# Editing a nanobody against a phage gp6-like head-tail connector protein

The target is a phage gp6-like head-tail connector protein.

Target sequence: MLLTLDEIKMQCRLENDFTDEDRLLELLALAAEAKATTYLNRNLYKTNDEIPELDEDGMVITEDIRLGLLMLVSHWYENRSSVSELEKSATPMAFEFLLQPRRLPVSGF

Starting nanobody, numbered sequentially along the chain: QVQLVESGGGPVEAGGSLRLSCAASGRKLRAFLFAWFRQAPGKEREFLSVLALGSGWTSIADSVKGRFTMSRDPAKITVYLQMNGLKPEDTAVYYCAAGGGGNVFGFDRPENYDDWGQGTQVTVSS

A model of the two together, with the target as the first chain:
Amino acid sequence: MLLTLDEIKMQCRLENDFTDEDRLLELLALAAEAKATTYLNRNLYKTNDEIPELDEDGMVITEDIRLGLLMLVSHWYENRSSVSELEKSATPMAFEFLLQPRRLPVSGF
Amino acid sequence: QVQLVESGGGPVEAGGSLRLSCAASGRKLRAFLFAWFRQAPGKEREFLSVLALGSGWTSIADSVKGRFTMSRDPAKITVYLQMNGLKPEDTAVYYCAAGGGGNVFGFDRPENYDDWGQGTQVTVSS
Repeated sequence: MLLTLDEIKMQCRLENDFTDEDRLLELLALAAEAKATTYLNRNLYKTNDEIPELDEDGMVITEDIRLGLLMLVSHWYENRSSVSELEKSATPMAFEFLLQPRRLPVSGF
Repeated sequence: QVQLVESGGGPVEAGGSLRLSCAASGRKLRAFLFAWFRQAPGKEREFLSVLALGSGWTSIADSVKGRFTMSRDPAKITVYLQMNGLKPEDTAVYYCAAGGGGNVFGFDRPENYDDWGQGTQVTVSS
């Protein structure tokens, strides 16, 4: 995952030793990463060495994108119990605001 | 579209090990998830493992947990399946698949993957 469980739990106001929902938090983080990849039209990596040569548009995650992912994960987590959580959740406008400056166009022209 | 080529299959004795490779090629990469599936004759494709390209996150099916591991080459888009303690019931065609991550909660479902390799045969003798 691009995020750590510890920072996800801090964002969600969970105790670090509460592990009952670790699998759910991992899947939420993965879903947020997928959403960011689709929105940016580029893959995110932890470090520059991890960007494959074939992935010309890949980038290292930045702190503003990291914050956007954390906000999206916590948004989905907070809304999971009152609705059919993740399948219905809207992407927060703050997420798009944070990622928009690094977004690539869908086509080459 | 990503072209996927599996390799590393073949005959192996029970208790042995194999390492399968899946090399991605083509135009610009758009795949988010890579997965390994297998299909024995007369059976449905069975999910084995998944890897998220960017973060390296992985999940392994319970049926092979502790014996199989999935990894990737950081410099190339090549994913691996390390298979240890092989048994005759592991005999199957092994497929590599790639998808855009449209439903990450369905990562174990073949219909969520856009691109597939041709498969590599693994045959485990007793």

None of these binders was made or tested; all structures and binding effects are predictions.

## Trial 1: R27Y and S59D

Q: What's the predicted verdict on giving the starting binder R27Y in CDR1 and S59D in CDR2?

A: Favourable: modelled binding improves, and this design becomes the current lead. Binder S59 hydrogen-bonds to target R23, whereas D59 forms a salt bridge with it, matching a negative charge to a positive one. Binder R27 only grazes target L54, and Y27 has no steady contact. The salt bridge is a plausible explanation, but neither edit is tried alone.

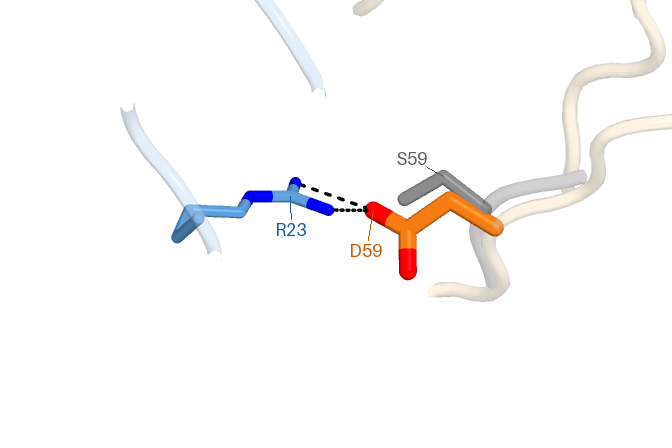
S59D beside target R23, with the old side chain in gray, the new one in orange and the target in blue. These views use one predicted model apiece and draw its polar contacts as dashes; some don't hold up in repeat predictions, and the text doesn't count them.

## Trial 2: R30F

Q: How does R30F, in CDR1, alter the way the binder recognises the target?

A: Predicted recognition is about the same, so the current lead stays. Binder R30 hydrogen-bonds to target N41 and forms a salt bridge with target D57. F30 instead rests against target T37, N41 and R42. The ring's packing may make up for the lost polar interactions.

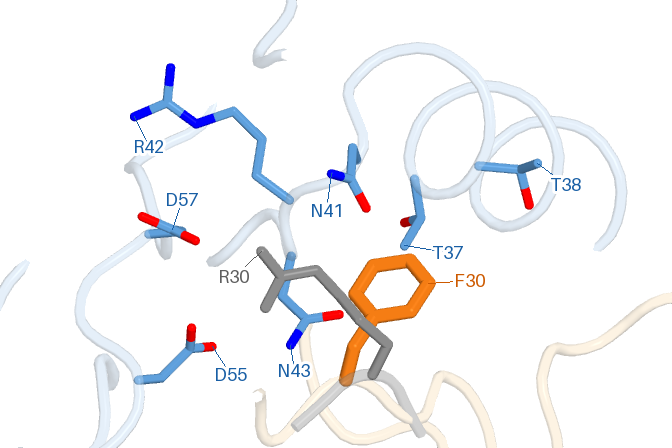
R30F among target T37, N41, R42 and D57.

## Trial 3: L53F and F105N

Q: If the current lead acquires L53F in CDR2 and F105N in CDR3, which way would binding move?

A: Sharply downward, by prediction, and both edits are dropped. Binder L53 just brushes target N43 and Y45, while F53 lies against target Y45 and P52. Binder P74 also gains contact with target E50. However, F105 covers target L27, and the small, polar N105 leaves it, only skimming target S84. Losing that hydrophobic contact may outweigh the gains, though the two effects cannot be separated.

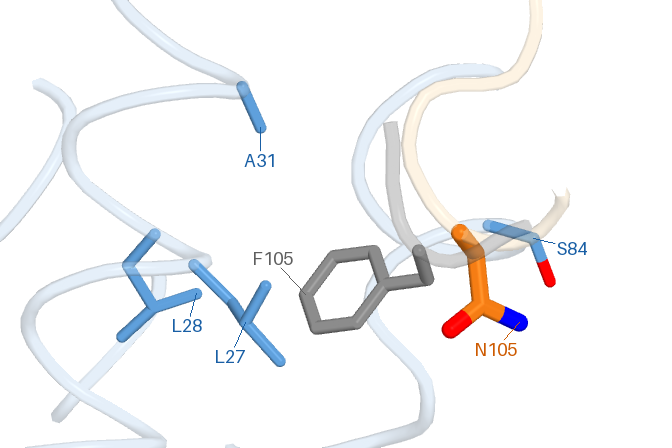
F105N with target L27, L28, A31 and S84.

## Trial 4: K28G and S55Q

Q: Is binding preserved, improved or reduced following K28G in CDR1 and S55Q in CDR2?

A: Greatly reduced in the model, so neither is kept. G28 loses the salt bridge between binder K28 and target D57, and glycine may also loosen the loop. Binder Q55 still touches target M1 and L2, but trades serine's hydrogen bond to the M1 backbone for one to target E33. New contacts from binder W57 to target R23 and binder F105 to target A31 do not rescue the design. Either edit could be responsible.

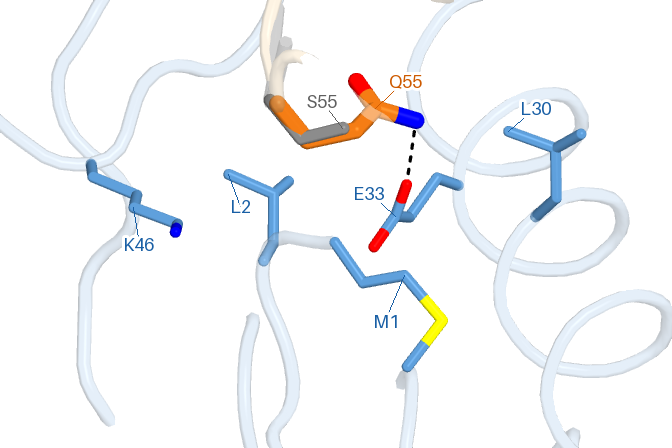
S55Q near target M1, L2 and E33.

## Trial 5: L33F

Q: What's the predicted verdict on L33F, in CDR1?

A: Favourable, with stronger computed binding, and F33 joins the current lead. Neither leucine nor phenylalanine here touches the target steadily, so direct contacts do not explain the gain. Binder F105 does newly reach target L24, which suggests that the larger ring may help position CDR3 from within the nanobody.

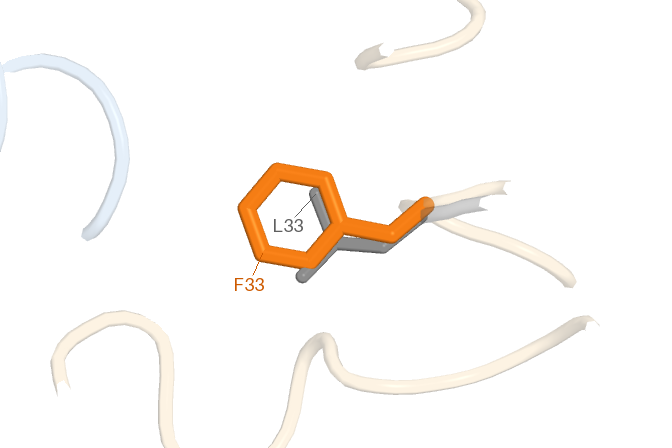
L33F, with no target residue close enough to be drawn.

## Trial 6: F32V

Q: How does F32V, in CDR1, change recognition of the target?

A: Predicted recognition worsens greatly, and F32 stays. Its ring lies across L30, E33 and A34 of a target helix, whereas the shorter valine touches A34 and T37. Binder F105 loses target L24 and L28, and the salt bridge to target D57 passes from binder K28 to R30, which also hydrogen-bonds to the target N41 backbone. The ring appears to matter both for its own packing and for seating the rest of the interface.

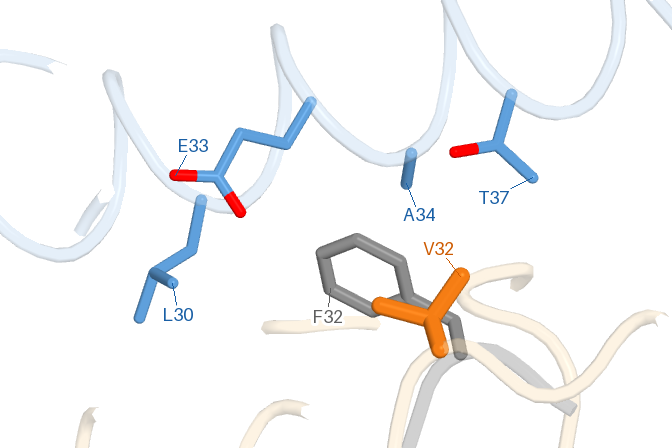
F32V against target L30, E33, A34 and T37.

## Trial 7: F107Y

Q: Suppose the current lead takes on F107Y in CDR3. Where would binding go?

A: Probably nowhere: the prediction is about flat, and F107 is retained. Both rings contact target L27, and the tyrosine adds a hydrogen bond to target R23. That bond may simply replace bonds to water, leaving little net gain.

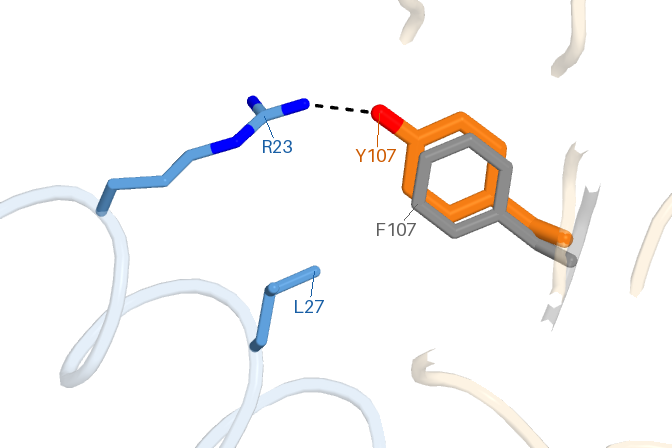
F107Y beside target R23 and L27.

## Trial 8: V104W

Q: Does V104W, in CDR3, preserve, improve or reduce binding?

A: It reduces predicted binding severely and is not adopted. Binder V104 nestles against target L30 and A31. Tryptophan spreads further, to target L27 and A34, and binder F32 picks up target T37. But binder F105 loses target L24, L27 and L28. The bulky ring seems to gain its contacts by displacing its neighbour.

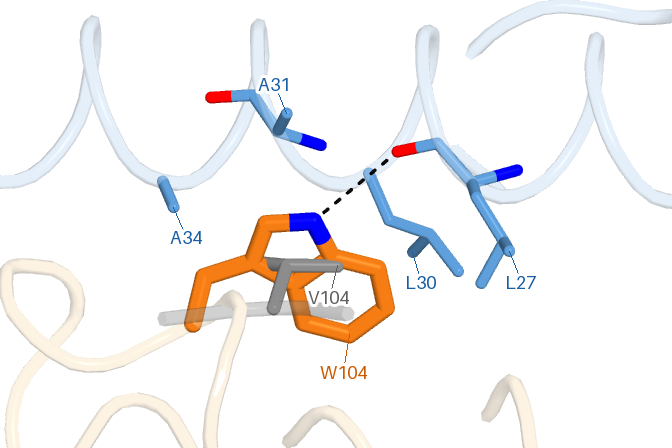
V104W over target L27, L30, A31 and A34.

## Trial 9: G54L

Q: What's the predicted verdict on G54L, in CDR2?

A: Strongly unfavourable in the model, so glycine stays. Binder G54 sits just at the edge of contact with target L2, L44, Y45 and K46. The leucine variant cannot be placed reliably on the target, so its contacts are unknown. There may be no room for the side chain, or the loop may need a backbone shape that glycine adopts easily.

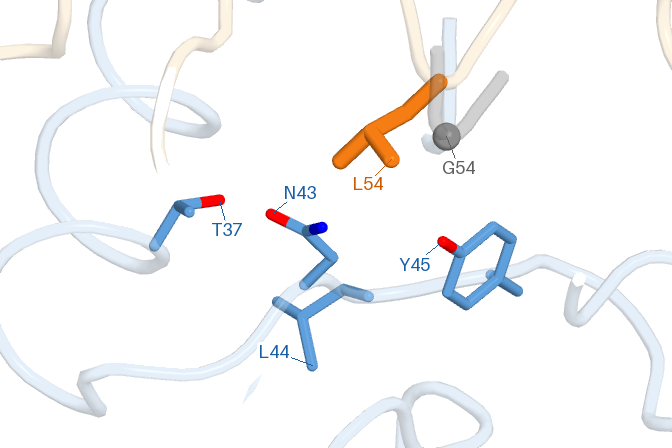
G54L with target T37, N43, L44 and Y45.

## Trial 10: L53W

Q: What does L53W, in CDR2, do to recognition of the target?

A: Predicted recognition improves, and W53 enters the current lead. Binder L53 by now rests against target Y45. Tryptophan keeps that contact and adds a hydrogen bond to it, probably benefiting from a broad ring that also carries an NH donor. Elsewhere, binder R30 gains a hydrogen bond to the target N41 backbone and a salt bridge with target D57, and binder P74 meets target E50. The gain also hints that F105N is the costlier edit in trial 3, although phenylalanine cannot make tryptophan's side-chain hydrogen bond.

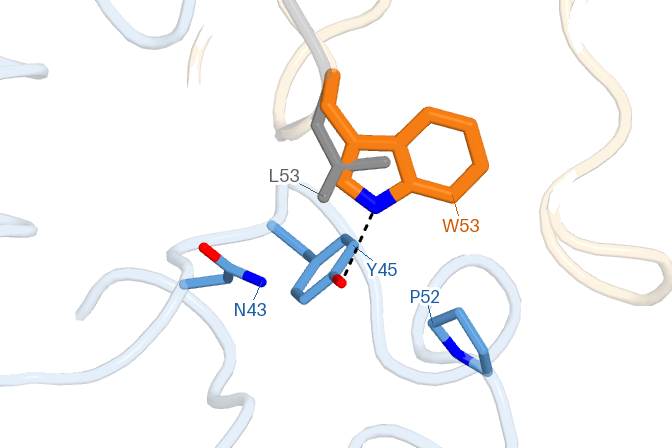
L53W next to target N43, Y45 and P52.

## Trial 11: V104T

Q: If the current lead acquires V104T in CDR3, which direction would binding move?

A: Steeply downward, according to the model, so V104 remains. Here the valine contacts target L27, L30 and A31. Threonine touches A31 and A34 but leaves both leucines, and binder F105 loses target L24. Threonine is about valine's size, so its hydroxyl probably suits this greasy surface poorly. Together with V104W, this suggests a site that needs a side chain both compact and nonpolar.

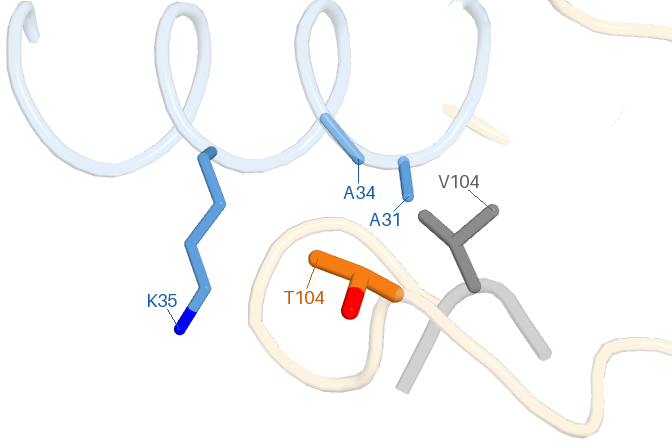
V104T near target A31, A34 and K35, with the old binder laid onto the new pose.

## Trial 12: L29V

Q: Is binding preserved, improved or reduced after L29V in CDR1?

A: Roughly preserved, by prediction, and the current lead keeps L29. Valine gives up leucine's contact with target L54 but retains the backbone hydrogen bond to target N43. That bond needs no particular side chain, and the lost contact appears to contribute little.

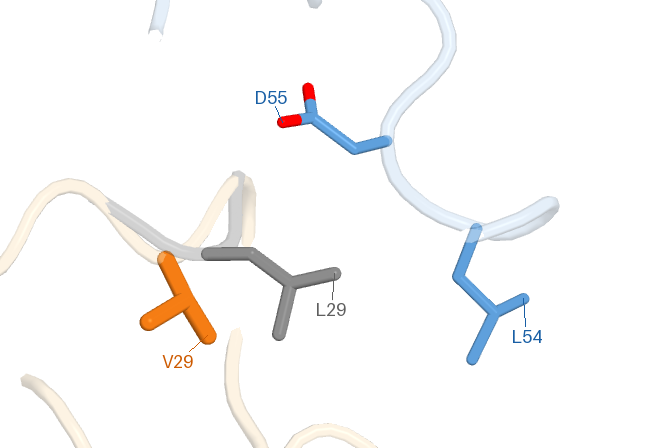
L29V near target L54 and D55.

## Trial 13: F32I

Q: What's the predicted verdict on F32I, in CDR1?

A: Unfavourable, with much weaker modelled binding, and the edit is discarded. Like valine, isoleucine contacts target A34 and T37 and gives up the ring's hold on target L30 and E33. Binder F105 again loses target L24 and L28, while binder R30 gains some packing against target N41. Hydrophobicity alone seems insufficient without phenylalanine's reach and flat face.

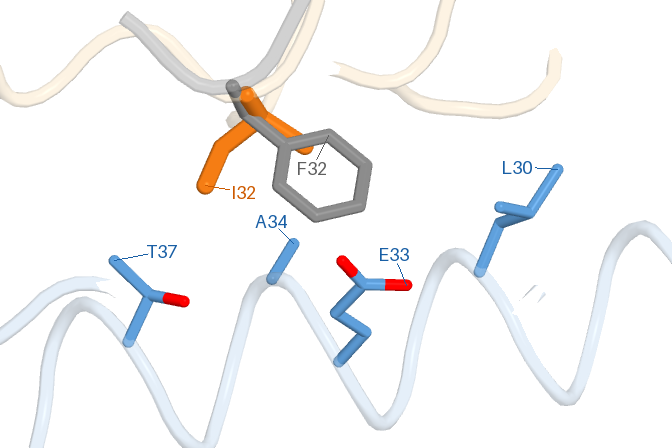
F32I alongside target L30, E33, A34 and T37.

## Trial 14: A31T and S55I

Q: How do A31T in CDR1 and S55I in CDR2 alter the way the binder recognises the target?

A: Predicted recognition becomes far worse, and neither is carried forward. Binder A31 lightly touches target N43, while T31 makes no lasting contact. Binder I55 keeps target M1 and L2 and reaches E33 and K46, but lacks serine's hydrogen bond to the M1 backbone. Binder F105 also loses target L24 and L28. As in trial 4, a larger residue at binder position 55 accompanies a large drop, but the second edit again leaves the cause uncertain.

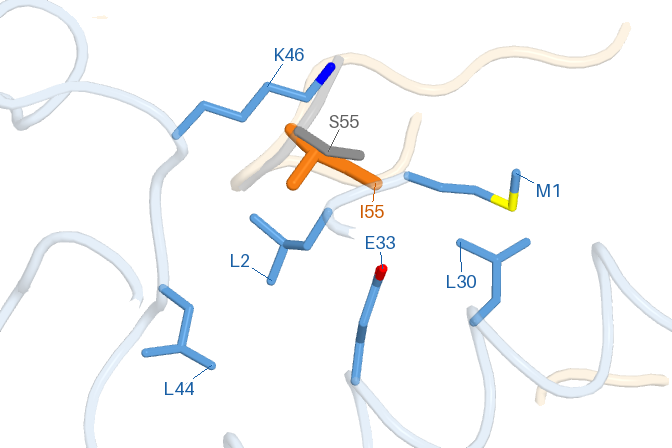
S55I among target M1, L2, E33 and K46.

## Trial 15: W53I and D59S

Q: Suppose the current lead takes on W53I and D59S, both in CDR2. Which way would binding move?

A: Far downward, the model predicts, so W53 and D59 stay. Binder I53 hardly reaches target Y45, losing the tryptophan's hydrogen bond and close packing. Binder S59 has only a hydrogen bond to target R23 in place of the salt bridge. Binder P74 also loses target E50, and binder I77 loses target L54. The result fits the earlier gains at both positions without showing which matters more.

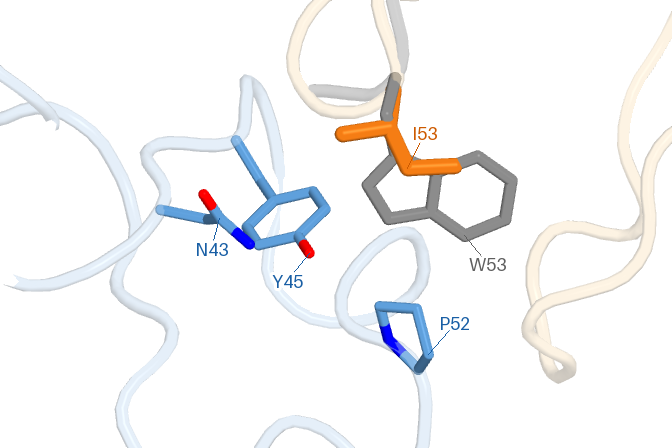
W53I near target N43, Y45 and P52.

## Trial 16: F32N

Q: Is binding preserved, improved or reduced following F32N in CDR1?

A: Reduced in the model, though less drastically than with valine or isoleucine, and F32 is kept. Asparagine likewise leaves target L30 and E33 for contact with A34 and T37, but it also hydrogen-bonds to T37, and binder F33 reaches target L30. These additions may soften the loss of the ring. In CDR3, F105 loses target L28 and F107 loses target L27.

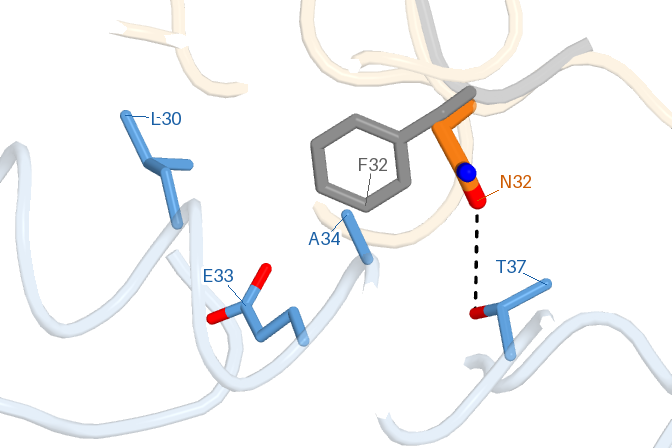
F32N with target L30, E33, A34 and T37.

## The final design

The best design is the one from trial 10, carrying R27Y, L33F, L53W and S59D. It is predicted to bind far better than the starting nanobody, and its interface is modelled with confidence.

Final sequence: QVQLVESGGGPVEAGGSLRLSCAASGYKLRAFFFAWFRQAPGKEREFLSVLAWGSGWTDIADSVKGRFTMSRDPAKITVYLQMNGLKPEDTAVYYCAAGGGGNVFGFDRPENYDDWGQGTQVTVSS

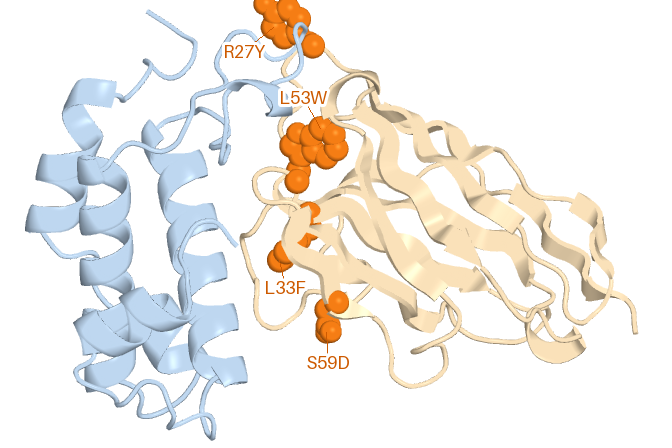
The whole final complex, with the target in pale blue, the binder in pale orange and the side chains that differ from the start as orange spheres.

## What this target wants from a binder

The predictions favour hydrophobic cover over the target's helical surface from L24 to A34. Binder position 32 does best with phenylalanine and position 104 with a compact, nonpolar valine. Binder F105 lies across target L24, L27 and L28, and many of the poorer designs lose part of that contact. Position 107 accepts either phenylalanine or tyrosine, while F33 seems to help indirectly.

In CDR2, the models favour tryptophan at 53 against target Y45 and glycine at 54. Serine at 55, bonded to the target M1 backbone, and aspartate at 59, facing target R23, also look preferable, though that evidence comes only from paired edits. The same caution applies to binder K28, which pairs with target D57. Binder W57 and the framework residues R72, P74 and I77 also contact the target but are never varied.

Binder positions 29 and 30 tolerate the substitutions tried. The predictions argue against shrinking F32, making V104 bulky or polar, putting leucine at 54 and, less certainly, making F105 polar. They also discourage adding local contacts at the cost of pulling CDR3 off the target's leucines.